Q: The target is a STAS/SEC14 domain-containing protein from Chloroflexota.

Target sequence: MEWKIEYLADEKLLYIKTKGVLTKEEANSMLRDVVQAMGKYACQKQLVDHRDTVFELTILEYYERPDINKEIGMPYTWKIAMVFKELTENTRFMETVFRNRGYNFRQFDDIDEARAWVLGE

Starting binder: NSLKLLIKMIRYLISKMTDTKKLRSALNDAQHVIEIVKKVKELTEEERKELLKMAKELEEYIKEKIAKQ

Co-folded model of the target and the binder:
């Protein structure tokens, strides 16, 4: 499991590209790096590209994710577009759980659509 | 509302499971959901009662499915 974080200064957008198998511990470690980068660049928008990543989370772990993310330091002010190769019942559940907690979070299976949405007002 | 969806998602996923190891993991998750339902503060008493019933029924369904292995 690996991730790359790039700040796209022209768009004021943090781009995160992931590859491999995402476990609960890898998700925690990645988020710590993202929190640091969002703070470093004073960034409020992120595009998370999971198209090359397989999620190895239980449905309960999806449910718990927003609470864990809040504890790690994810503020409600972030706008987050997350891109998957395919949208599944699990990714739709995760989106629902994040949105129900008040996060500005949407999933996509098209990176151009995700980019347009996250950069929009 | 997310708790009701969680219970329904677990129920749906275990309806397709035949692996006893995965079913036992799902049982642990259902027992954890019961504890979450008891502790969540944003529920009315009616909502908590309904969710507890749903979570306990899920637990029993998983136990019955394990017993059929």
């Amino acid at each position: 499991m690996e991730w790359k974080i790039e700040y796209l200064a022209d768009e004021k957008l943090l781009y995160i590209k992931t590859k491999g198998v995402l476990t609960k511990e890898e998700a925690n470690s990645m988020l710590r790096d993202v929190v640091q980068a969002m703070g470093k660049y004073a960034c409020q928008k992120q595009l998370v590209d999971h198209r090359d990543t397989v999620f190895e989370l239980t449905i309960l772990e999806y449910y718990e994710r927003p609470d864990i993310n809040k504890e790690i330091g994810m503020p409600y002010t972030w706008k987050i577009a997350m891109v998957f190769k395919e949208l599944t019942e699990n990714t739709r559940f995760m989106e629902t759980v994040f949105r129900n907690r008040g996060y500005n979070f949407r999933q996509f299976d098209d990176i151009d659509e995700a980019r347009a949405w996250v950069l929009g007002e | 509302n997310s708790l009701k969806l969680l219970i329904k998602m677990i129920r749906y996923l275990i309806s397709k499971m035949t692996d006893t190891k995965k079913l036992r993991s799902a049982l642990n998750d259902a027992q954890h959901v019961i504890e979450i339902v008891k502790k969540v503060k944003e529920l009315t008493e009616e909502e908590r009662k309904e969710l507890l019933k749903m979570a306990k029924e899920l637990e029993e369904y998983i136990k019955e499915k394990i017993a059929k292995q």

A: The structures here are computed rather than measured, so every effect on binding is a prediction.

Q: What does changing the binder's aspartate 29 to leucine do?

A: Predicted affinity decreases. Asp29, on the binder's second helix, rests against the target's Leu60. Another leucine might seem a natural partner, but the mutant cannot be placed reliably on the target. The position may need a polar group.

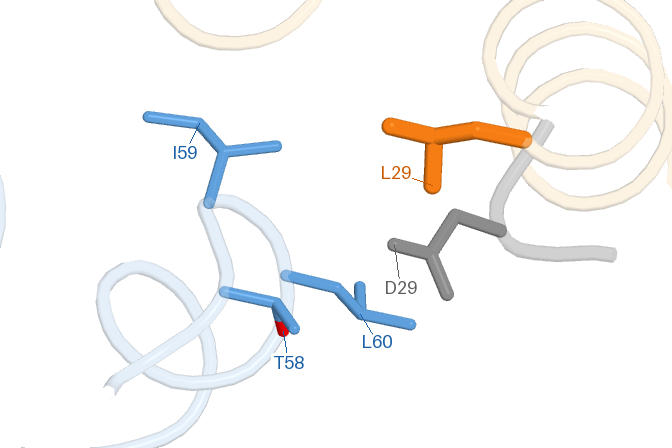
Aspartate 29 to leucine, with the old side chain in gray, the new one in orange, and the target's Thr58, Ile59 and Leu60 in blue. Throughout, dashed lines are the polar contacts of just the one model drawn; only those that persist from model to model count as bonds in the text.

Q: And aspartate 29 to glycine?

A: This is also a predicted loss against the starting design, which remains the incumbent. The binding arrangement becomes uncertain. Glycine has no side chain to offer the target's Leu60 and may also loosen the helix.

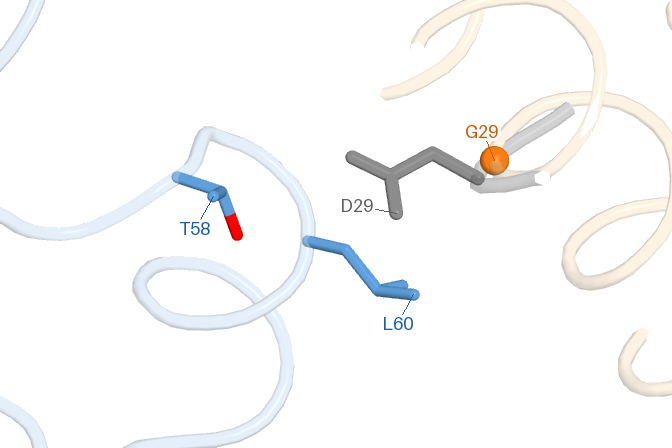
Aspartate 29 to glycine, beside target residues Thr58 and Leu60.

Q: What about leucine 6 to aspartate, in the binder's first helix?

A: It is predicted to destabilize the complex. Leu6 nestles among the target's Ile59, Leu60, Tyr63 and Phe93. The mutant has no dependable fit, probably because burying a charge in that hydrophobic patch is costly.

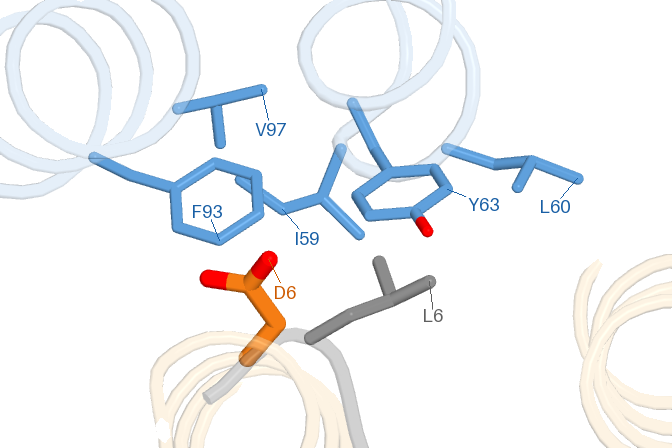
Leucine 6 to aspartate, overlaid on the incumbent's pose near target residues Ile59, Leu60, Tyr63 and Phe93.

Q: How does lysine 21 to proline fare?

A: Predicted affinity is essentially unchanged, so the incumbent stays. Neither residue makes lasting contact with the target. Proline often disrupts helices, but this spot in the second helix appears to tolerate it.

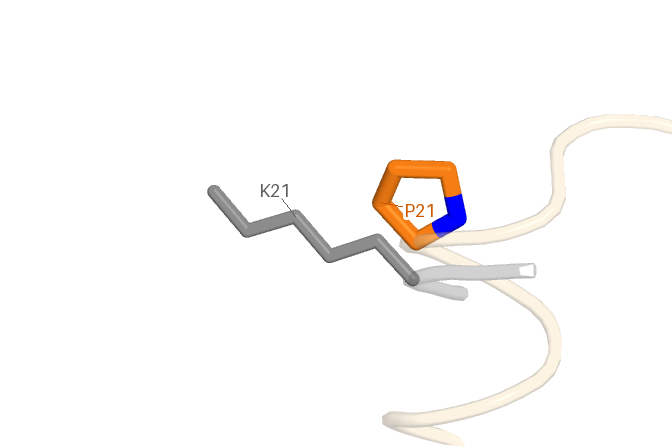
Lysine 21 to proline, with no target residue near enough to draw.

Q: What happens with methionine 9 to phenylalanine?

A: Predicted affinity is lower. The binder's Met9 lies against the target's Ile59, Glu89 and Phe93, and the mutant's placement is unclear. A rigid ring may not fit where a flexible chain does.

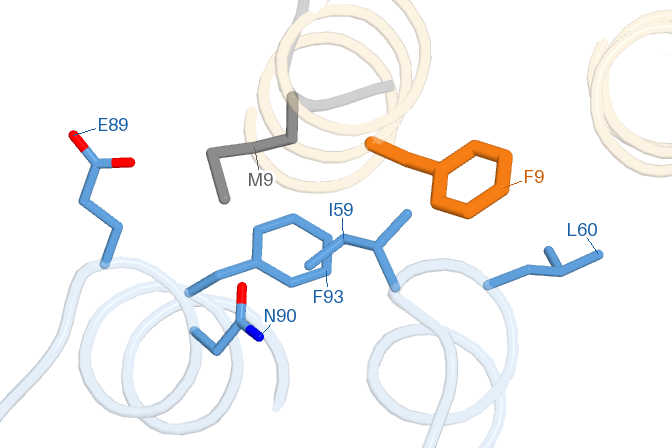
Methionine 9 to phenylalanine, overlaid on the incumbent's pose near target residues Ile59, Glu89 and Phe93.

Q: Suppose a mutant combines asparagine 1 to methionine, leucine 5 to glutamate, leucine 6 to asparagine and aspartate 29 to glutamate?

A: The set gives a predicted loss, with no trustworthy bound structure. In the incumbent, Asn1 has no stable contact, Asp29 meets the target's Leu60, and both leucines touch the target's Phe93. Making those leucines polar is a plausible cause, though no edit is isolated.

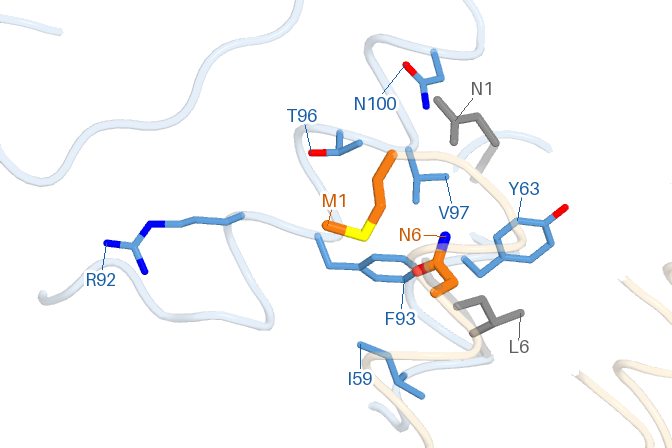
Leucine 6 to asparagine and asparagine 1 to methionine, overlaid on the incumbent's pose near target residues Ile59, Tyr63, Phe93 and Asn100.

Q: And leucine 6 to lysine alone?

A: Predicted affinity decreases, and how the mutant would sit is unresolved. Lysine has a long hydrocarbon stem, but its charged tip probably suits the patch around the target's Ile59 and Phe93 poorly.

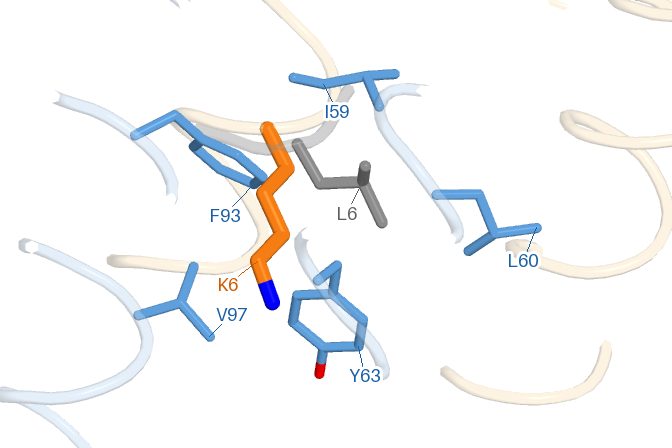
Leucine 6 to lysine, overlaid on the incumbent's pose near target residues Ile59, Leu60, Tyr63 and Phe93.

Q: What of leucine 3 to phenylalanine, tyrosine 12 to phenylalanine, aspartate 29 to glutamate and isoleucine 36 to methionine?

A: Together they are predicted to destabilize the complex. The binder's Leu3 and Ile36 lean on the target's Tyr63, while its Tyr12 grazes the target's Glu89 and its Asp29 meets Leu60. With no reliable contacts for the mutant, the cause stays open.

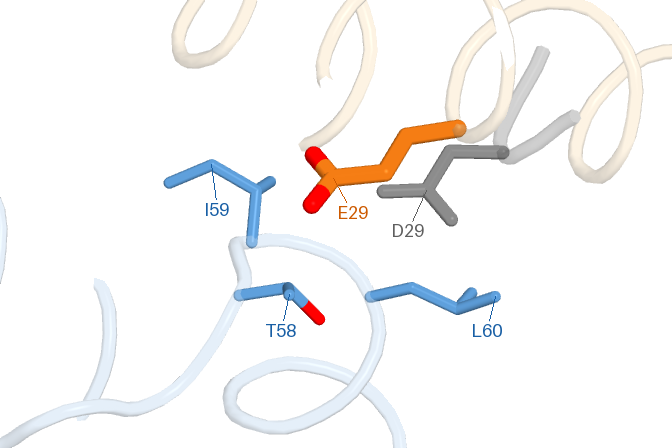
Aspartate 29 to glutamate, beside target residues Thr58, Ile59 and Leu60.

Q: How about leucine 6 to glutamine?

A: Predicted affinity is lower, and no convincing bound arrangement emerges. Glutamine is neutral, so charge alone cannot explain the pattern here. The target's Ile59, Leu60, Tyr63 and Phe93 seem to need a nonpolar partner.

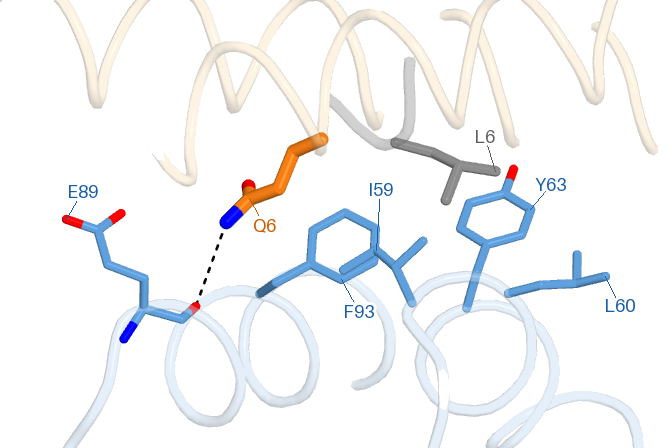
Leucine 6 to glutamine, among target residues Ile59, Leu60, Tyr63 and Phe93.

Q: What does serine 2 to leucine do?

A: It brings a large predicted gain, and this mutant becomes the incumbent. The binder's Ser2 touches the target's Tyr63 and hydrogen-bonds to its Asn100. Leucine gives up that bond but touches both residues and reaches the target's Val97, so added hydrophobic burial may be the reason. Elsewhere, the binder's Asp29 gains a hydrogen bond to the target's Thr58, and the binder's Ile36 loses contact with Tyr63.

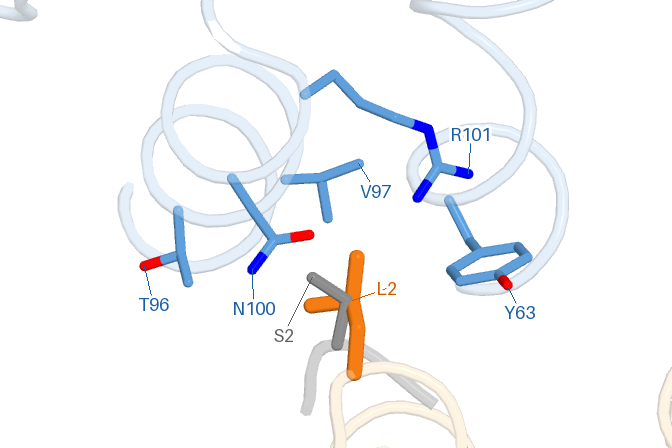
Serine 2 to leucine, beside target residues Tyr63, Val97 and Asn100.

Q: From there, what about leucine 2 to aspartate, aspartate 29 to glutamine, histidine 32 to lysine and valine 40 to aspartate?

A: Predicted affinity increases, and all four edits carry forward. The binder's Asp2 keeps the target's Tyr63, loses Val97 and restores the hydrogen bond to Asn100. The binder's Gln29 lies against the target's Thr58 and Leu60, replacing the hydrogen bond to Thr58 with one to the Leu60 backbone. Its Lys32 touches Leu60 as histidine does, and its loop position 40 has no steady contact either way. The new hydrogen bonds may help, but no single edit can take the credit.

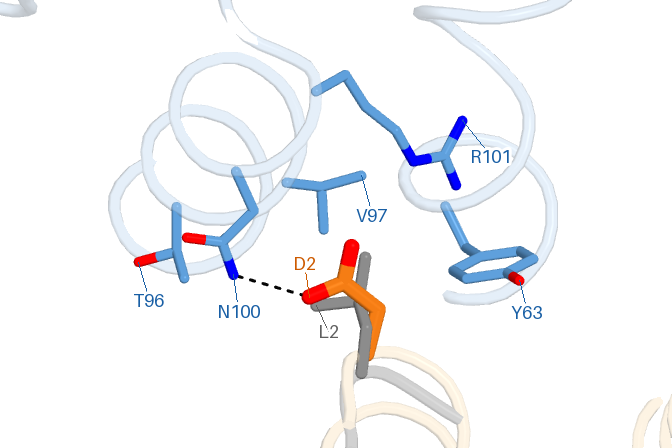
Leucine 2 to aspartate, beside target residues Tyr63, Val97 and Asn100.

Q: And lysine 32 to tyrosine?

A: Predicted affinity is far lower. Both side chains rest on the target's Leu60, so the contacts do not explain the drop. Losing a positive charge near the target's Glu64 is one possibility.

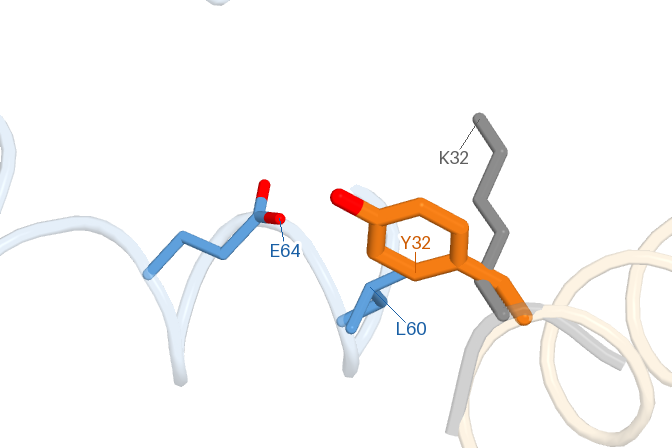
Lysine 32 to tyrosine, beside target residues Leu60 and Glu64.

Q: What comes of aspartate 2 to valine, leucine 6 to valine, methionine 9 to tryptophan and isoleucine 10 to tryptophan together?

A: A large predicted loss, with no credible placement on the target. Valine cannot reproduce Asp2's side-chain hydrogen bond to the target's Asn100. The binder's Leu6, Met9 and Ile10 all meet the target's Ile59, where two tryptophans may be too bulky, but these effects cannot be separated.

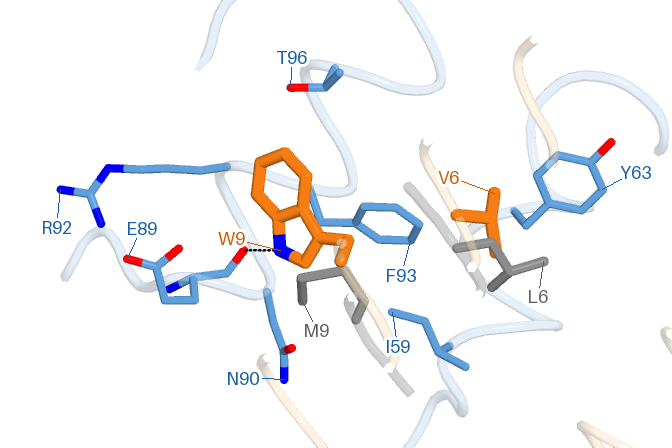
Leucine 6 to valine and methionine 9 to tryptophan, overlaid on the incumbent's pose near target residues Ile59, Tyr63, Glu89 and Phe93.

Q: How does aspartate 2 to glutamine compare with the incumbent?

A: Predicted affinity decreases. Glutamine touches the target's Tyr63, Asn100 and Arg101 but loses the hydrogen bond to Asn100. Unlike leucine, it gains no contact with the target's Val97 that might compensate.

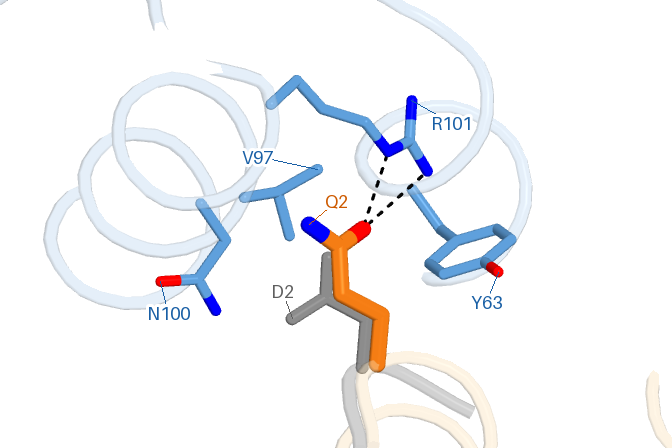
Aspartate 2 to glutamine, beside target residues Tyr63, Val97, Asn100 and Arg101.

Q: And glutamine 29 to valine?

A: That is predicted to destabilize the complex greatly. Valine only brushes the target's Leu60, losing both the backbone hydrogen bond and the contact with Thr58. As with leucine and glycine here, the likely shortfall is a polar group able to reach the target.

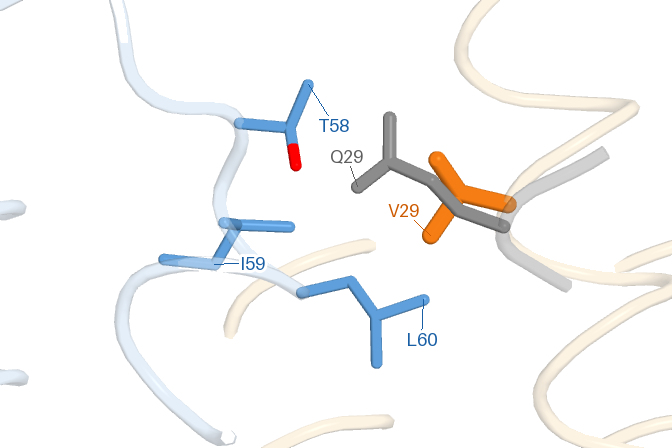
Glutamine 29 to valine, beside target residues Thr58, Ile59 and Leu60.

Q: What about aspartate 2 to asparagine?

A: Predicted affinity is about the same, and the binder keeps Asp2. Asparagine preserves the contact with the target's Tyr63 and the hydrogen bond to Asn100, suggesting that the negative charge is dispensable. It also touches the target's Val97 and hydrogen-bonds to its backbone, without evident benefit.

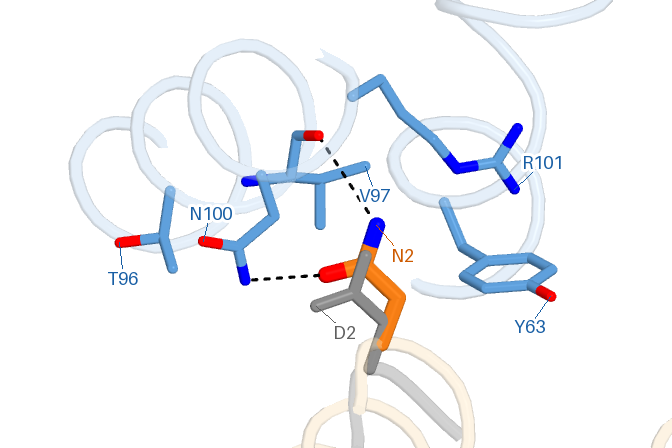
Aspartate 2 to asparagine, beside target residues Tyr63, Val97 and Asn100.

Q: What does isoleucine 14 to valine do?

A: Predicted affinity is higher, making this mutant the incumbent. Neither residue at this first-helix position is in steady contact with the target, so the contacts offer no explanation. A change in the binder's own packing is conceivable.

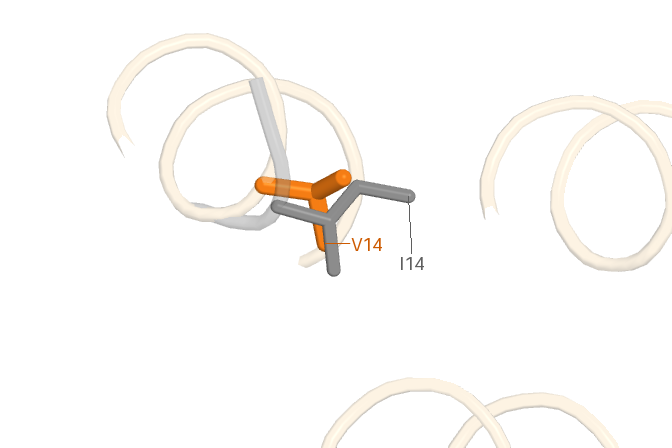
Isoleucine 14 to valine, with no target residue near enough to draw.

Q: Which design comes out best overall?

A: The one that differs from the start by serine 2 to aspartate, isoleucine 14 to valine, aspartate 29 to glutamine, histidine 32 to lysine and valine 40 to aspartate. Its predicted affinity is far higher than the starting binder's, and its interface is modelled with confidence.

Final binder: NDLKLLIKMIRYLVSKMTDTKKLRSALNQAQKVIEIVKKDKELTEEERKELLKMAKELEEYIKEKIAKQ

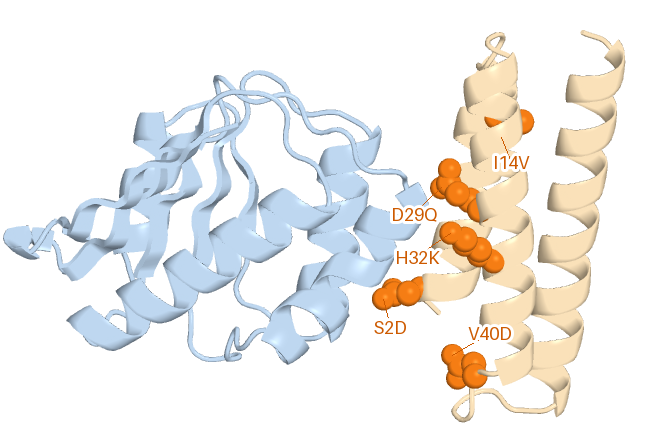
The whole final complex, with the target in pale blue, the binder in pale orange, and side chains that differ from the start as orange spheres.

Q: What does this target want from a binder?

A: The predictions favor a hydrophobic face on the binder's first helix, where Leu3, Leu5, Leu6, Met9, Ile10 and Leu13 together cover the target's Ile59, Leu60, Tyr63 and Phe93. At binder position 2, they favor either a leucine that reaches the target's Val97, or an aspartate or asparagine that hydrogen-bonds to its Asn100. On the binder's second helix, they favor a polar residue at 29, where glutamine in the final design bonds to the backbone of the target's Ile59 and Leu60, with the binder's Lys32 alongside Leu60.

They argue against charged or polar residues at binder position 6, phenylalanine at 9, glutamine at 2, tyrosine at 32, and glycine or nonpolar side chains such as leucine and valine at 29.